Changing an antibody against a CheY-like receiver

The target is a CheY-like receiver from Phenylobacterium, and the sequence shown may be one domain of a larger protein. The binder is an antibody Fv.

Target: MAAAARRVDPVRRILVVDDDEQLCELVTDILEDAGYEAHCIHNDRGAFSALSGVMAYAALVVDVNLGPGVTGFDVARFARQMRPTLPVLYVSGDSSEASFRAFGVPGSAFVEKPFPADELVRRLRLITGDNEA

Starting binder: VH: EVQLQQSGAELVRPGSSVKISCKGSGYSSTKTLMNWVKQRPGQGLEWIGQILMIADIANYNGKFKGKATLTADKSSSTAYMQLSSLTSEDSAVYFCASRVFATDAYPEFWGQGTSVTVSS VL: DIVLTQSPASLTVSLGQRATISCRASESLSVFGESQLHWYQQKPGQPPKLLIYRASNLQSGIPARFSGSGSRTDFTLTINPVEADDVATYYCQQTLSREWTFGGGTKLEIK

Backbone model:
């Protein structure tokens, strides 16, 4: 891999949105072990603020259930308004496949809780095109 | 039925400020981005910026940073745009346009426009 | 900045004929299999009205004689047949970038 990777992928930062702080930290640890920089946000307003800002993200990882208010599907749709090319990976705990097919943004994927660490990373790499051949 | 009602025409002096309102009815503002568009006489459309109504978070076209300030009052479903340091270049019709970000639709509803005339 | 170039700047057609308006983008507008290009109609003294979203999707309440086509950088709005009510200026708009831009407009007249 002698190519000077694109400034060694300076945009490897993942925005992680989950109101469960312990799960958010677990996802952060998984992503950092895989070589990503993860930024954890615990509510919809924090997510809206981050997505409206100037910081670049390689992807959004968002829990479908964010408690009262908007859902992870809403956050992802907002994200695509602000950043139309942003890859999205949903994390869901219940009967998620039908909801994902109905409400997921184009080109997105999902993982169902509980998930193996390697499954989270594999799905993320697929939607970002960050595959090691 | 969704309607956006804008405040009335403004005749103002150079160097002053003006604040235009856009009040919505018939919809929930919780998942709404309110957009603002400028149109000078005989010219095309120019996007100024947008505001997320529920969180009062605004994003701007770089050309309008420092010129336009977007705010919202979600309790009254009203968005505001303030234009500062007015010059003749700011004489235009200004439109608000709502977009509900929880759907795939693009700006669904437009206000009637507010004419701003800057005269010496 | 993504530049949208519309052609022609003005267009005169007879009632019942086909009108074709072109919009060319300075870079591809395709993302996730869809183009972030939209068409608006504006009559004098009125706000713009959305006709077509994401290149080819007809907005609710818009007559089927309006259609959109194209992908990536080259897009077309077609009005067929043209009716008297279609006298207006037509704009394309891109939303691929956070800072949205509009084309310069195409004025349609009936002879």
């Amino acid at each position: 891999m002698a190519a000077a990777a694109r400034r060694v992928d300076p945009v490897r930062r993942i925005l992680v949105v989950d109101d469960d702080e312990q799960l958010c930290e677990l996802v952060t640890d998984i992503l950092e072990d895989a070589g990503y920089e993860a930024h954890c946000i615990h509510n919809d307003r924090g997510a809206f603020s981050a997505l409206s800002g100037v910081m670049a993200y390689a992807a959004l990882v968002v829990d479908v259930n964010l408690g009262p208010g908007v859902t992870g599907f809403d956050v992802a749709r907002f994200a695509r308004q602000m950043r139309p090319t942003l890859p999205v990976l949903y994390v869901s705990g219940d009967s998620s496949e039908a909801s994902f097919r109905a409400f997921g943004v184009p080109g997105s994927a999902f993982v169902e809780k509980p998930f193996p660490a390697d499954e989270l990373v594999r799905r993320l790499r697929l939607i970002t095109g960050d595959n090691e051949a | 039925e969704v309607q956006l009602q804008q405040s009335g025409a403004e005749l103002v002096r150079p160097g002053s400020s003006v604040k235009i309102s856009c009040k919505g009815s018939g919809y929930s503002s919780t998942k709404t981005l309110m957009n603002w568009v400028k149109q000078r006489p005989g010219q095309g459309l120019e996007w100024i910026g947008q505001i997320l109504m529920i969180a009062d978070i605004a994003n701007y076209n770089g050309k309008f940073k420092g010129k336009a300030t977007l705010t919202a009052d979600k309790s009254s479903s009203t968005a505001y745009m303030q234009l500062s340091s007015l010059t003749s270049e700011d004489s235009a019709v200004y439109f608000c346009a709502s977009r509900v970000f929880a759907t795939d639709a693009y700006p669904e509803f437009w206000g009637q426009g507010t004419s701003v005339t800057v005269s010496s | 900045d993504i530049v949208l170039t519309q052609s022609p700047a003005s267009l005169t057609v007879s009632l019942g004929q086909r009108a074709t308006i072109s919009c060319r983008a300075s870079e591809s507008l395709s993302v996730f299999g869809e183009s972030q290009l939209h068409w608006y109609q504006q009559k004098p003294g009125q706000p713009p009205k959305l006709l077509i979203y994401r290149a080819s999707n007809l907005q609710s309440g818009i007559p089927a004689r309006f259609s959109g086509s194209g992908s990536r950088t080259d897009f077309t709005l077609t009005i067929n047949p043209v009716e008297a009510d279609d006298v207006a200026t037509y704009y394309c708009q891109q939303t691929l970038s956070r800072e949205w831009t509009f084309g310069g407009g195409t004025k349609l007249e009936i002879k």

The site spans target helices carrying Phe48, Phe78, Asp74, Gln81 and several arginines, along with loops around Thr85 and Pro106. Binder residues take the prefix H: (heavy) or L: (light) and are numbered sequentially along each chain; unprefixed residues are the target's.

All structures and binding verdicts here are computed, and none has been checked by experiment. Each candidate is made from, and compared with, the best design so far, called the template.

1. H:Ala105, in CDR-H3, has no steady contact with the target. Does H:A105D make this Fv a weaker binder? Prediction: No, a stronger one. The aspartate finds no steady partner either, so contacts do not explain the gain, though its negative charge may suit the arginine-rich site from a distance. The change joins the template.

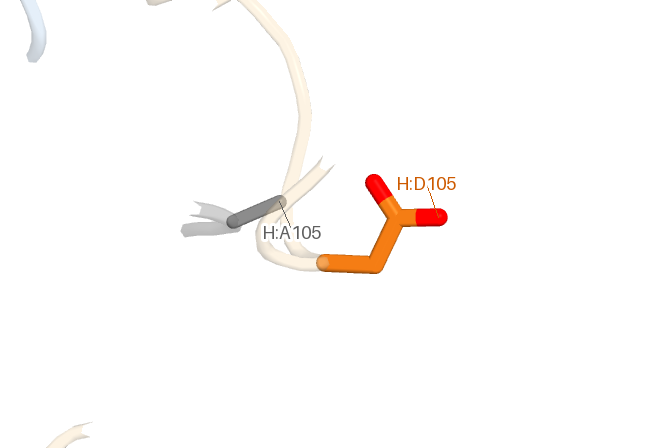
H:A105D, with the old binder laid onto the new pose, the old side chain gray and the new one orange; target residues, otherwise blue, are too distant to draw. These views use one predicted model apiece and draw its polar contacts as dashes; a bond that most other predictions lack is treated as absent in the text.

2. H:Lys31, in CDR-H1, lies against Val70 and forms a salt bridge with Asp74. Is it true that H:K31F would leave binding unaffected? Prediction: No, binding would drop sharply. The binder cannot be placed reliably, so its new contacts are unknown. Phenylalanine has no charge to pair with Asp74, which is the likely cause. Lysine stays.

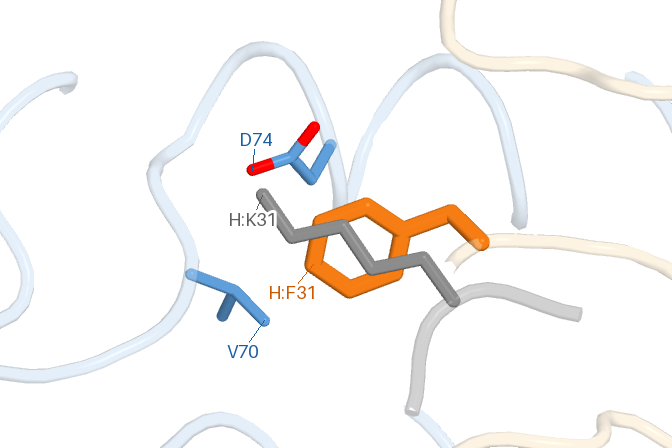
H:K31F beside the target's Val70 and Asp74.

3. H:Val100, in CDR-H3, makes no lasting target contact. Could H:V100D give the binder a tighter hold? Prediction: Yes, a tighter hold. This aspartate also lacks a consistent partner. Long-range attraction or an effect on loop shape is possible, but the contacts offer no explanation. The change is carried forward.

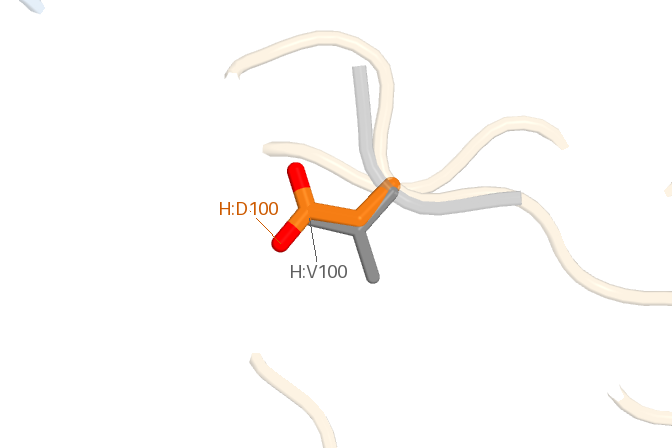
H:V100D, with no target residue near enough to show.

4. H:Lys31 pairs with Asp74, while H:Ile57, in CDR-H2, rests on Phe48 and Ser49. How does H:K31Y + H:I57F rate as a modification to binding? Prediction: Very harmful, most likely. H:Tyr31 touches Asp74 without a salt bridge, and H:Phe57 keeps the old contacts and adds Ser52. The lost charge pair is a plausible cause, as in candidate 2, although the larger ring at H:57 may contribute. Neither change is kept.

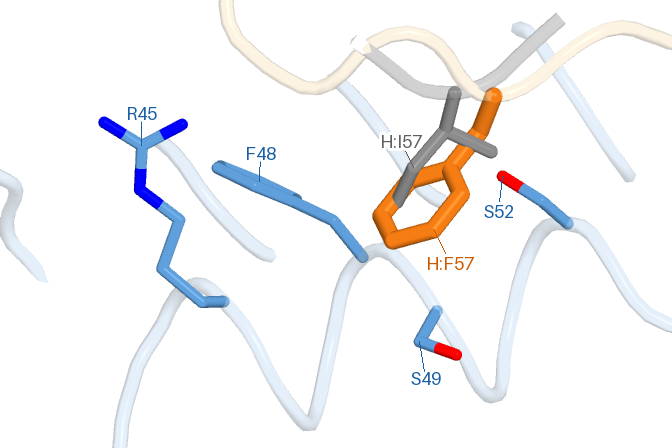
H:I57F with the target's Arg45, Phe48, Ser49 and Ser52.

5. H:Arg99, in CDR-H3, hydrogen-bonds to Gln81, and L:Phe32, in CDR-L1, nestles among Arg80, Thr85, Leu86, Pro106 and Gly107. With H:R99L + L:F32Y, does the binder become less sticky toward the target? Prediction: No, it becomes stickier. H:Leu99 lies against Gln81. L:Tyr32 keeps the ring's contacts except Leu86 and adds a hydrogen bond to the Thr85 backbone. Elsewhere, H:Asp104 loses its salt bridge with Arg77, and L:Arg98 is no longer near the like-charged Arg83. The new bond and reduced repulsion may both help, but their effects cannot be separated. Both changes enter the template.

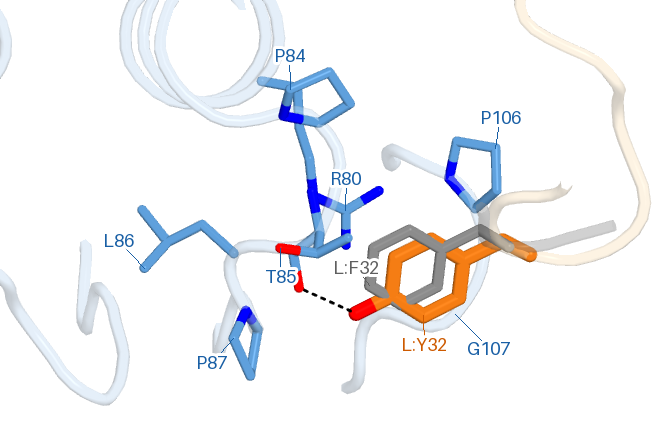
L:F32Y among target residues including Arg80, Thr85, Pro106 and Gly107.

6. H:Asn59, in CDR-H2, grazes Ser52 and Met82, and H:Leu99 rests on Gln81. In the computational model, does H:N59Y + H:L99Y tighten or loosen the complex? Prediction: It loosens the complex. H:Tyr59 only brushes Ser52, H:Tyr99 leans on Gln81 and hydrogen-bonds to it, and H:Phe101 now reaches Gln81 too. These contacts do not account for the loss; one or both rings may be awkward to accommodate. The template stands.

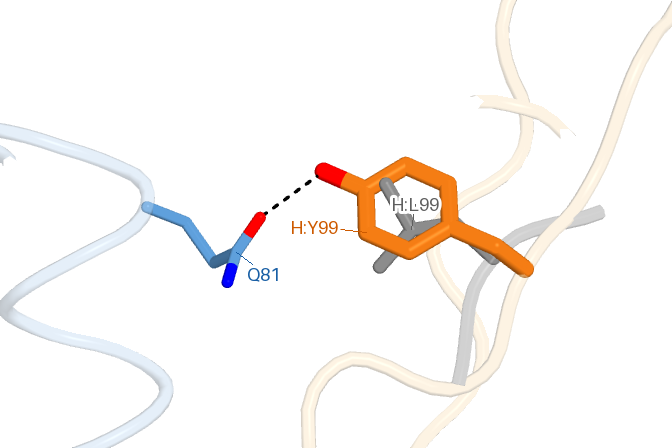
H:L99Y next to the target's Gln81.

7. L:Arg98, in CDR-L3, hydrogen-bonds to the Ser52 backbone and lies along Met82. Does L:R98L make the Fv a weaker binder? Prediction: No, binding is about unchanged. Leucine merely skims Gln81 and Met82, which suggests that the arginine's contacts bring little net benefit. The template retains arginine.

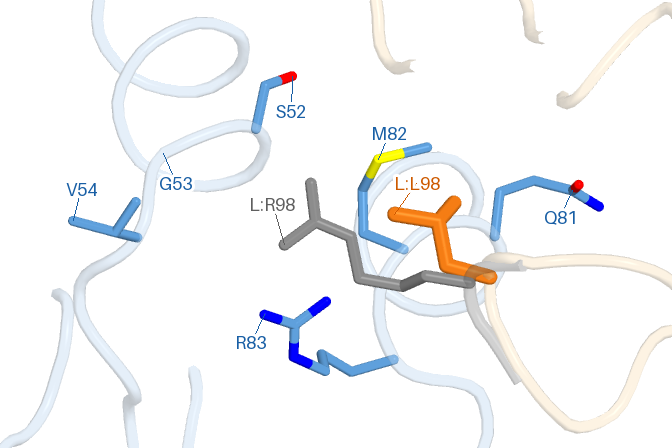
L:R98L with nearby target residues, including Ser52, Gln81 and Met82.

8. L:Leu96, also in CDR-L3, only just reaches Pro84. Is it true that L:L96F would leave binding unaffected? Prediction: Yes, essentially unaffected. The ring makes glancing contact with Pro84 and Thr85, probably burying too little surface to matter. It is not adopted.

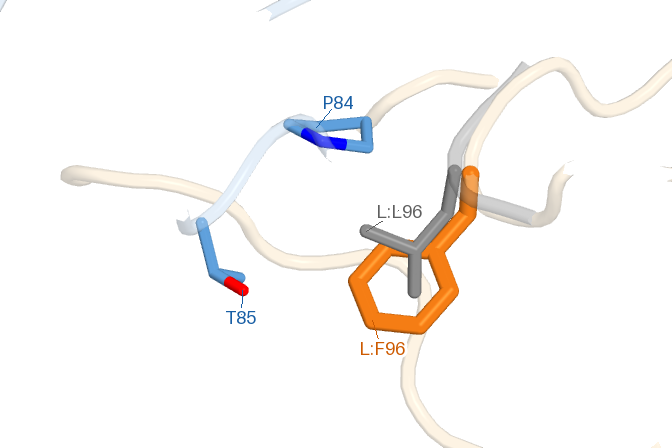
L:L96F near the target's Pro84 and Thr85.

9. L:Tyr32 sits against Arg80, Thr85, Pro106 and Gly107 and bonds to the Thr85 backbone, while L:Arg98 engages Ser52 and Met82. Could L:Y32E + L:R98K give the binder a tighter hold? Prediction: No, a much looser hold. L:Glu32 retains only Pro106, and L:Lys98 hardly reaches Ser52 and Met82. Both hydrogen bonds disappear. Because candidate 7 tolerates losing the arginine, the missing aromatic ring is the likelier cause, though that change is not tested alone. Both changes are dropped.

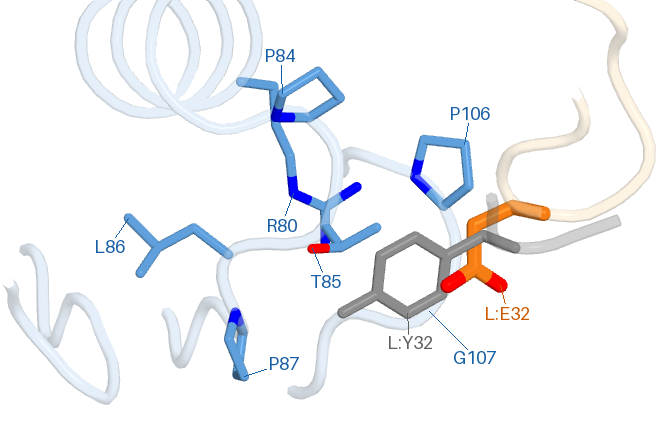
L:Y32E with target residues including Arg80, Thr85, Pro106 and Gly107.

10. H:Asp104, in CDR-H3, now has only faint contact with Gln81. How does H:D104T rate as a modification to binding? Prediction: Neutral, most likely. Threonine meets Gln81 just as lightly. With the Arg77 salt bridge already gone, there is presumably little to lose. Aspartate remains.

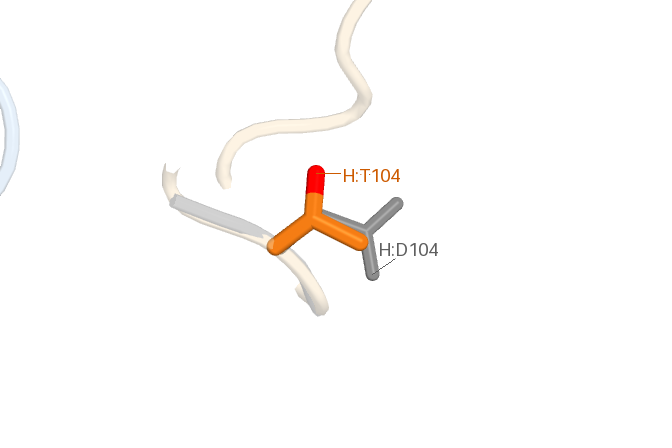
H:D104T, with no target residue close enough to appear.

11. H:Ile54, in CDR-H2, brushes Arg45. With H:I54Y, does the binder become less sticky? Prediction: No, about equally sticky. Tyrosine lies against Asp44, Arg45 and Phe48 and hydrogen-bonds to Asp44, while H:Phe101 gains contact with Gln81. The cost of stripping water from polar groups may offset these additions. The template is unchanged.

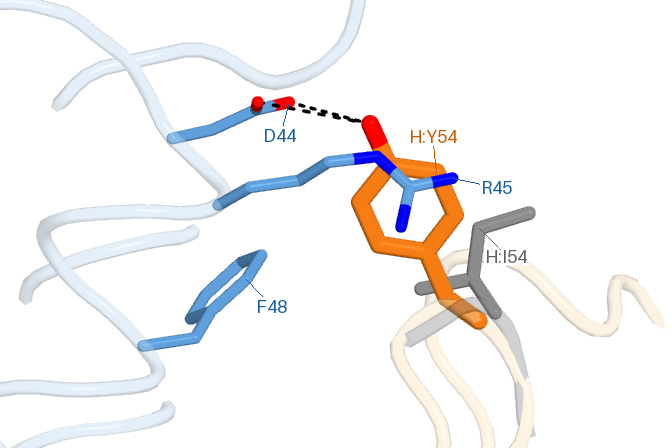
H:I54Y beside the target's Asp44, Arg45 and Phe48.

12. L:Gln36, in CDR-L1, has no consistent target partner. In the model, does L:Q36Y tighten or loosen the complex? Prediction: Neither; the modelled complex is about as tight as before. Tyrosine settles against Pro84. Aromatic rings often pair well with proline, but this contact apparently adds little, and glutamine stays.

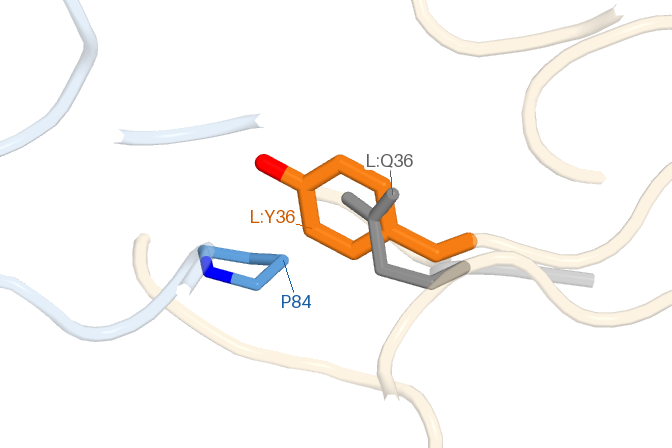
L:Q36Y alongside the target's Pro84.

13. H:Ile54 grazes Arg45, and H:Ala102, in CDR-H3, hydrogen-bonds through its backbone to Arg77. Does H:I54D + H:A102Q make the Fv a weaker binder? Prediction: Yes, weaker. H:Asp54 still only grazes Arg45, forming no salt bridge, and H:Gln102 preserves the backbone bond. Arg45 now touches H:Ala55 and is no longer near the like-charged H:Lys74. Nothing here clearly explains the drop or singles out either change, and both are set aside.

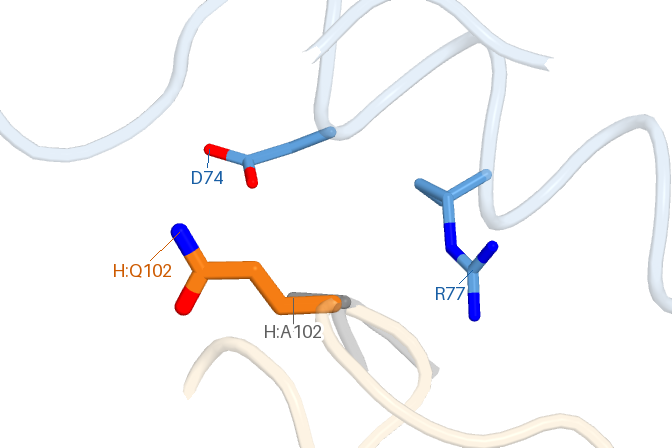
H:A102Q with the target's Asp74 and Arg77.

14. H:Ile57 rests on Phe48 and Ser49. Is it true that H:I57W would leave binding unaffected? Prediction: No, binding would drop. Tryptophan touches Ser49 and Ser52 but loses Phe48. A compact aliphatic side chain probably fits this helical surface better than a ring, a reading consistent with candidate 4. Isoleucine is retained.

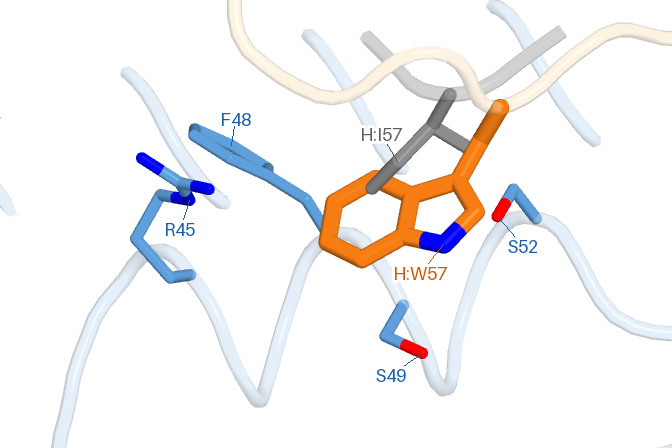
H:I57W near the target's Arg45, Phe48, Ser49 and Ser52.

The best design overall is candidate 5, which carries H:R99L + H:V100D + H:A105D + L:F32Y. Its interface is modelled with confidence, and it is predicted to bind far better than the starting Fv.

Final binder: VH: EVQLQQSGAELVRPGSSVKISCKGSGYSSTKTLMNWVKQRPGQGLEWIGQILMIADIANYNGKFKGKATLTADKSSSTAYMQLSSLTSEDSAVYFCASLDFATDDYPEFWGQGTSVTVSS VL: DIVLTQSPASLTVSLGQRATISCRASESLSVYGESQLHWYQQKPGQPPKLLIYRASNLQSGIPARFSGSGSRTDFTLTINPVEADDVATYYCQQTLSREWTFGGGTKLEIK

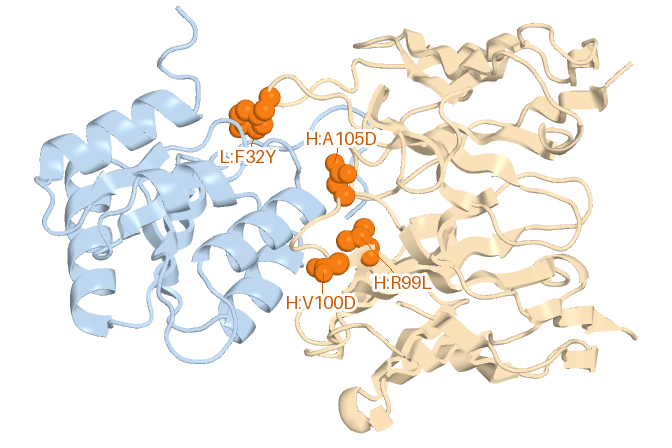
The whole final complex, with the target pale blue, the binder pale orange and the side chains that differ from the start as orange spheres.

What does this target want from a binder? The predictions favor a positive charge at H:31 to pair with Asp74, and an aromatic ring at L:32 between Thr85 and Pro106, where tyrosine can also bond to the backbone. Hydrophobic H:Leu52, H:Ile57 and H:Phe101 cover the Phe48 and Phe78 patch, and the H:Ala102 backbone holds Arg77, though H:52 and H:101 are never varied. Aspartates at H:100 and H:105 are favored despite lacking steady contacts, as is leucine at H:99 when accompanied by L:Tyr32.

The predictions argue against aromatic replacements for H:Lys31 and against tryptophan at H:57. They also disfavor the pairs L:Y32E + L:R98K, H:N59Y + H:L99Y and H:I54D + H:A102Q. Extra rings at H:54, L:36 or L:96 are tolerated but bring no expected gain, so added contact alone is a poor guide on this surface.